The target was the ribonuclease P protein component from Actinomycetota.

Target sequence: MLIPVLPAKNRLRTSKDFALTTKTGVRATSLSLVVYLKTNVNGSSAPRIGLIVNKSVGGSVVRHRVSRQLRHLISAHIQNLPLNSQLVIRVLRNQPNFDAELNDLMPKVLSKTAVSA

Starting nanobody (both chains numbered sequentially, with no antibody scheme): QVQLVESGGGLVQAGDSLRLSCAASGRTSSAFYLGWFRQALGKEREFVAVILTISGRTYYTDSVKGRFTISRDNAKNTVYLQMNSLKPEDTAVYYCARSTEYRPSSAYNADGYDYWGQGTQVTVSS

All structures and binding effects described here came from computational prediction, and none was measured.

## Variant 1: L52T and S105R

In the starting nanobody, Leu52 of CDR2 rested against the target's Gln79 and Asn80, while Ser105 of CDR3 only grazed the target's Ala76. With L52T and S105R, the prediction was that the binder might well bind more avidly, and this variant became the template.

Thr52 made only light contact with its neighbours, but Arg105 lay against Ala76 and formed a salt bridge with the target's Asp99. In CDR2, Ser55 gained a hydrogen bond to the target's Asn80 backbone, and Arg57 settled against the target's Leu81. Reaching an acidic residue with a long, positive side chain was a plausible source of the gain, although this pair alone could not separate the two substitutions.

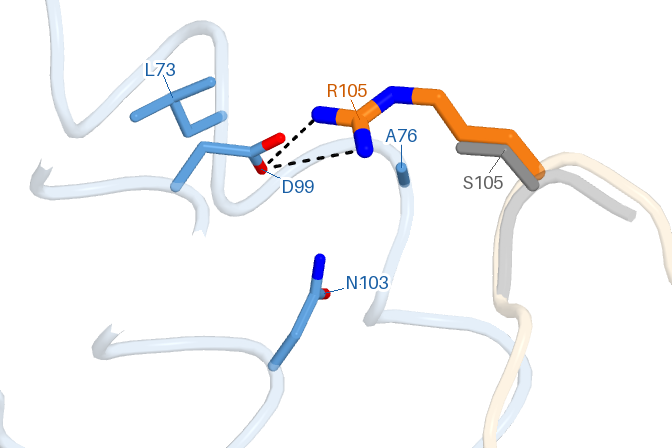
S105R with the target's Leu73, Ala76, Asp99 and Asn103, showing the old side chain in gray, the new one in orange and target residues in blue. Throughout, dashed lines are the polar contacts of just the one model drawn; a bond that most other predictions lack is treated as absent in the text.

## Variant 2: Y33Q

The binder's Tyr33, in CDR1, both leaned on the target's Asn80 and hydrogen-bonded to it. The Y33Q variant was predicted to perform far worse than the template.

Gln33 hardly reached Asn80. The binder's Tyr102 picked up a hydrogen bond to that residue, but Arg105 lost its salt bridge. Glutamine can hydrogen-bond too, so the loss suggested that the reach and rigid face of the tyrosine mattered, perhaps in seating the other loops as well.

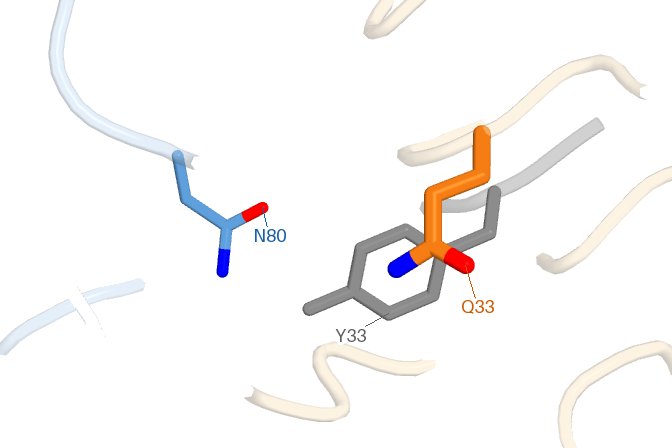
Y33Q beside the target's Asn80.

## Variant 3: I54V and R103S

Ile54 of CDR2 made hydrophobic contact with the target's Leu110, whereas Arg103 of CDR3 had no consistent partner. The model estimated that I54V with R103S diminished binding.

Val54 still met Leu110 and also touched the target's Ala114, and Ser103 stayed unengaged. Elsewhere in the binder, Tyr102 gained contact with Leu110, while Arg57 lost contact with Leu81. These small shifts did not clearly explain the drop, and neither substitution could be blamed individually.

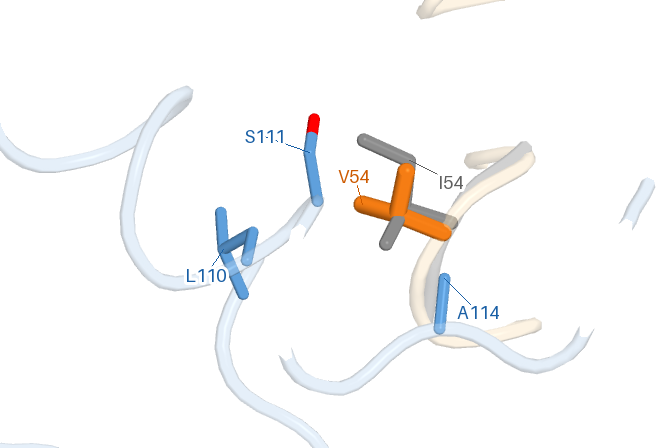
I54V with the target's Leu110, Ser111 and Ala114.

## Variant 4: Y102Q

Tyr102 of CDR3 hydrogen-bonded to the target's His77 and nestled among His77, Asn80, Met106 and Pro107. Following Y102Q, the binder was predicted to bind much more weakly.

The variant could not be placed reliably on the target, so there were no new contacts to interpret. The likely reason was that a broad aromatic ring suited this partly hydrophobic site between helices, and a flexible amide could not fill it.

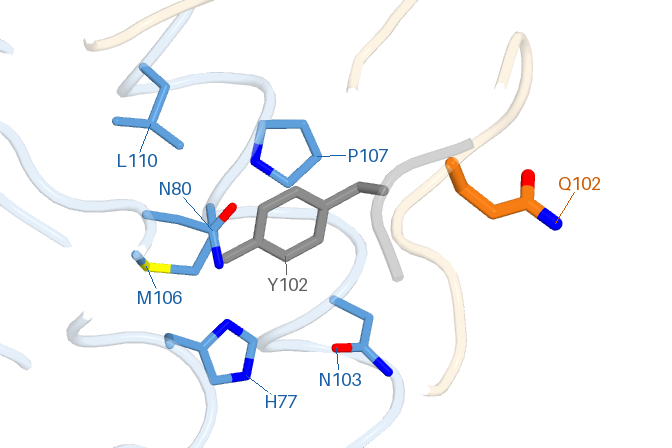
Y102Q laid onto the earlier design's pose, with the target's His77, Asn80, Asn103, Met106, Pro107 and Leu110.

## Variant 5: R105S

This substitution restored serine in place of the binder's Arg105, which spanned the target's Ala76 and Asp99, while leaving Thr52 in place. R105S was expected to weaken binding.

Ser105 found no lasting contact, and the binder's Arg57 also came away from Leu81. This isolated the arginine as a real contributor to the prediction, probably through its length and its charge pairing with Asp99. Whether L52T had helped remained open.

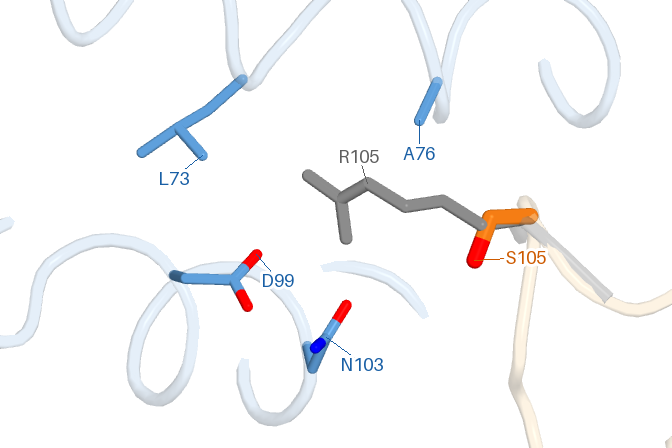
R105S with the target's Leu73, Ala76, Asp99 and Asn103.

## Variant 6: Y59K and Y102F

Tyr59 of CDR2 lay against the target's Gln79, and the binder's Tyr102 occupied its site beside His77. The variant carrying Y59K and Y102F fared far worse than the template in the prediction.

No dependable binding arrangement emerged. Phenylalanine kept the ring at 102 but lacked the hydroxyl for hydrogen bonding, while lysine replaced a flat surface at 59 with a flexible, charged chain. Either could have been responsible, so this did not establish that the Tyr102 hydroxyl was essential.

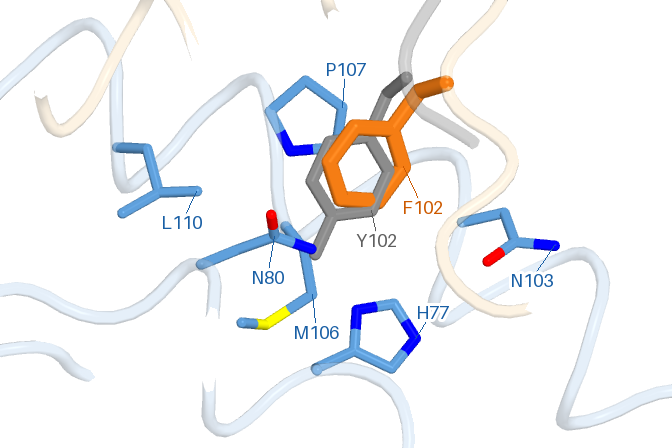
Y102F with the target's His77, Asn80, Asn103, Met106, Pro107 and Leu110.

## Variant 7: S55G

Ser55 of CDR2 hydrogen-bonded to the backbone of the target's Asn80 and sat against Pro82, in a target loop. With S55G, the modelled binder looked likely to bind more avidly, and it became the new template.

Gly55 only brushed Pro82 and no longer made the hydrogen bond, while the binder's Tyr102 gained contact with the target's Leu110. Removing the side chain may have relieved crowding or let CDR2 turn more comfortably. Evidently a hydrogen bond could be given up with a net predicted benefit.

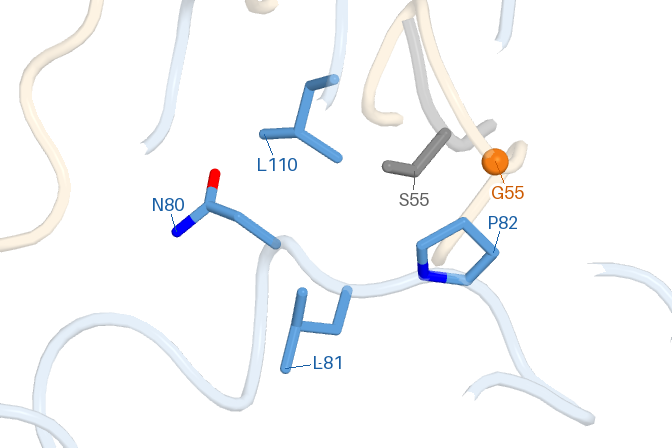
S55G with the target's Asn80, Leu81, Pro82 and Leu110.

## Variant 8: F32M and Y108F

Phe32 of CDR1 covered the target's Pro107, and Tyr108 of CDR3 lay against the target's Gln79 and hydrogen-bonded to it. Together, F32M and Y108F were computed to perform worse than the template.

Met32 made only glancing contact with Pro107. Phe108 stayed against Gln79 but lacked the hydrogen bond. Aromatic rings often stack well on proline, so losing Phe32 was a reasonable suspect, though the effects of the two substitutions were not separated.

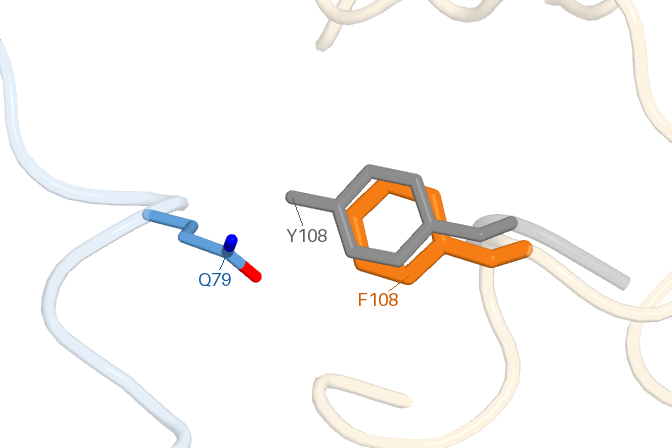
Y108F beside the target's Gln79.

## Variant 9: Y33Q and Y59L

The binder's Tyr33 engaged the target's Asn80, while Tyr59 rested on Gln79 and hydrogen-bonded to its backbone. The model estimated that Y33Q with Y59L sharply diminished binding.

The position of the binder on the target became uncertain. Y33Q had already been very damaging alone, so little could be concluded about Y59L, beyond the fact that it offered no rescue and that a leucine side chain cannot hydrogen-bond.

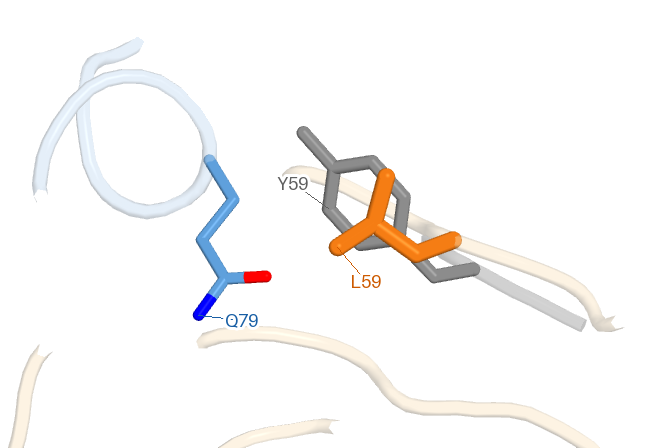
Y59L beside the target's Gln79.

## Variant 10: Y33S

Here a small hydroxyl-bearing residue replaced the binder's Tyr33, the ring that contacted the target's Asn80. After Y33S, predicted binding was much weaker.

Ser33 had no stable contact with the target. CDR3 rearranged its contacts: Tyr102 bonded to Asn80, Pro104 met Ala76, and the Arg105 backbone bonded to that of Ala76. However, the Arg105 salt bridge and the hydrogen bond from Tyr108 to Gln79 disappeared. As with glutamine, polarity alone seemed insufficient, and the ring probably helped hold the binder in register.

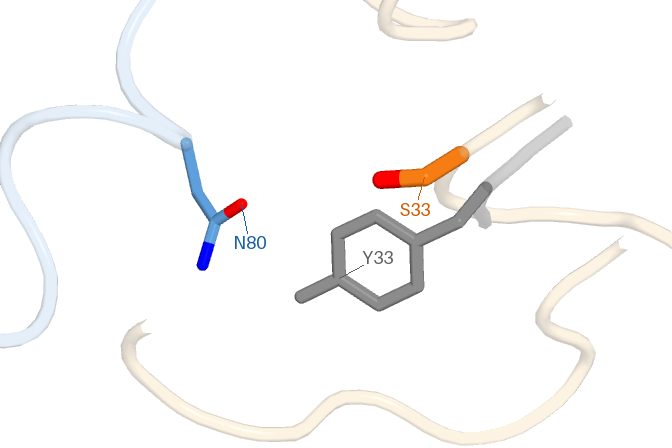
Y33S beside the target's Asn80.

## Variant 11: P104G and Y108E

Pro104 of CDR3 lightly touched the target's Ala76, His77, Asn80 and Asn103, and the binder's Tyr108 engaged Gln79. The combination of P104G and Y108E was expected to weaken binding.

Gly104 made a backbone hydrogen bond to Asn103 and Tyr102 gained one to Asn80, but Glu108 found no partner. The binder's Arg105 lost both Ala76 and Asp99. Exchanging rigid proline for glycine may have loosened the loop that presented the arginine, although the glutamate could also have contributed.

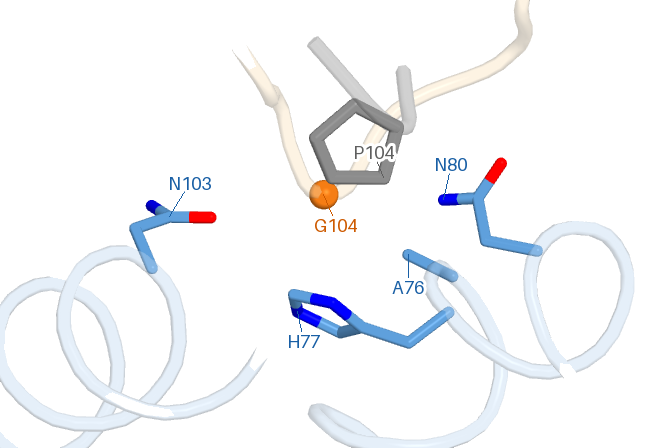
P104G with the target's Ala76, His77, Asn80 and Asn103.

## Variant 12: Y102T and R105F

In CDR3, Tyr102 contacted the target's His77, Asn80, Met106, Pro107 and Leu110, while Arg105 reached across Ala76 to Asp99. The variant with Y102T and R105F was predicted to perform far below the template.

The model found no convincing way to seat it. Threonine was presumably too short for the tyrosine's site, and phenylalanine could not form a salt bridge. Both positions had been sensitive when changed singly, but their shares of this loss were unknown.

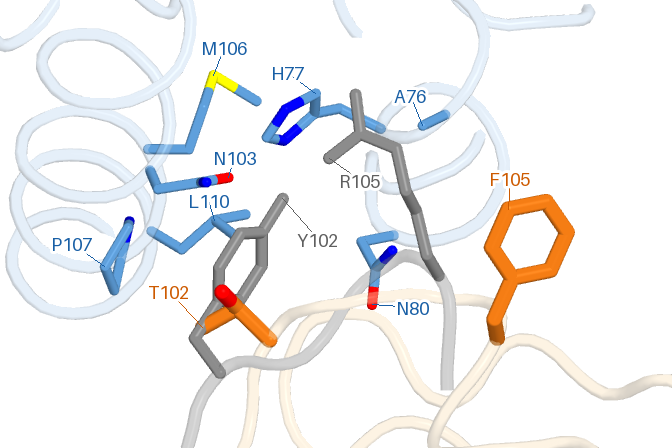
R105F and Y102T laid onto the earlier design's pose, with the target's Ala76, His77, Asn80, Asn103, Met106, Pro107 and Leu110.

## Variant 13: Y108P and N109T

The binder's Tyr108 touched and hydrogen-bonded to the target's Gln79, while neighbouring Asn109 had no regular contact. With Y108P and N109T, the prediction was that the binder might well bind about as before, and the template was kept.

Neither new residue engaged the target. Instead, the binder's Arg103 backbone hydrogen-bonded to Asn80, and the Arg105 backbone to that of Ala76, possibly offsetting the loss. Tyr108 was therefore dispensable in this context, which cautioned against blaming it alone for the declines in variants 8 and 11.

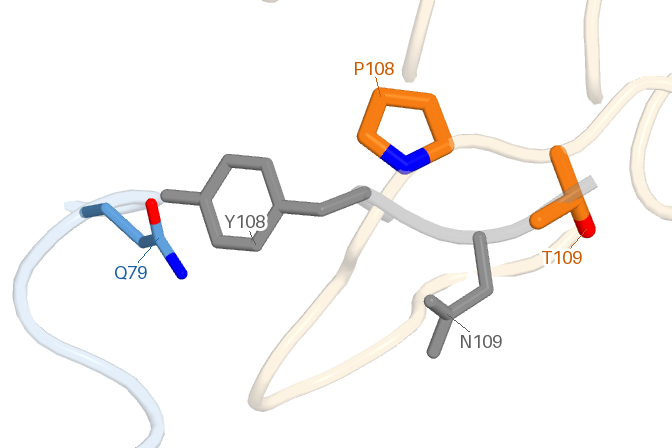
Y108P and N109T with the target's Gln79.

## Variant 14: T53A and A107R

Neither Thr53 of CDR2 nor Ala107 of CDR3 made sustained contact with the target. The variant combining T53A and A107R was computed to outperform the template, and replaced it.

Ala53 remained unengaged, but Arg107 lay along the target's Gln79 and hydrogen-bonded to Gln79, Asn80 and the Ala76 backbone. The binder's Tyr102 also bonded to Asn80, and Pro104 settled against Ala76 and Asn103. Arginine's long arm and hydrogen-bond donors suited this cluster of amides and carbonyls, making it the likelier contributor, although it was never tested without T53A.

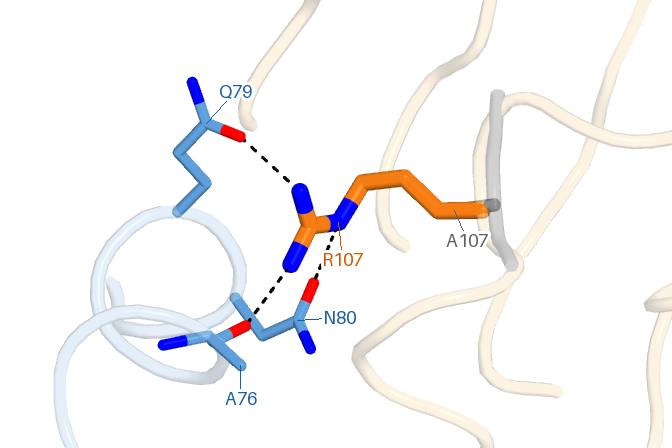
A107R with the target's Ala76, Gln79 and Asn80.

## Variant 15: G55Y

The binder's Gly55 just skimmed the target's Pro82. The model estimated that G55Y greatly diminished binding.

Tyr55 contacted the target's Pro82 and Leu110 and hydrogen-bonded to Thr113. Meanwhile, the binder's Tyr102 lost Leu110, and Arg107 lost its bond to Asn80. The bulky ring apparently made its own contacts at the expense of more useful ones. Since glycine had also beaten serine, this position seemed to favor minimal bulk or a flexible backbone.

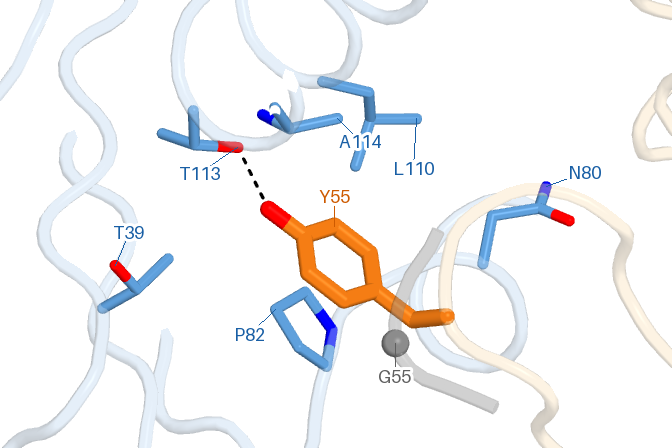
G55Y with the target's Thr39, Asn80, Pro82, Leu110, Thr113 and Ala114.

## What the predictions favored

The best design was variant 14, carrying L52T, T53A, S55G, S105R and A107R. It was predicted to bind far better than the starting nanobody, with a confidently modelled interface.

Final sequence: QVQLVESGGGLVQAGDSLRLSCAASGRTSSAFYLGWFRQALGKEREFVAVITAIGGRTYYTDSVKGRFTISRDNAKNTVYLQMNSLKPEDTAVYYCARSTEYRPRSRYNADGYDYWGQGTQVTVSS

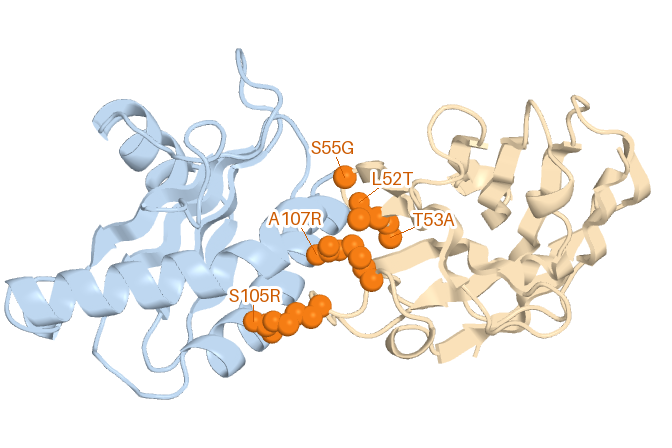
The final complex, with the target in pale blue, the binder in pale orange and side chains that differ from the start as orange spheres.

The predictions favored tyrosine at binder positions 33 and 102, the first against the target's Asn80 and the second between His77 and the hydrophobic Met106, Pro107 and Leu110. They also favored arginine at 105 to pair with the target's Asp99 and, less directly, arginine at 107 to bond with Ala76, Gln79 and Asn80. Position 55 did best as glycine.

The binder's Phe32, Ile54, Tyr59 and Pro104 looked worth keeping, though each was changed only alongside another residue. Arg57, which contacted the target's Leu81 to Leu83 loop, was never varied, and Tyr108 appeared negotiable. The predictions argued against smaller polar replacements for Tyr33 or Tyr102, against bulk at 55, and against new contacts that came at the cost of the central ones.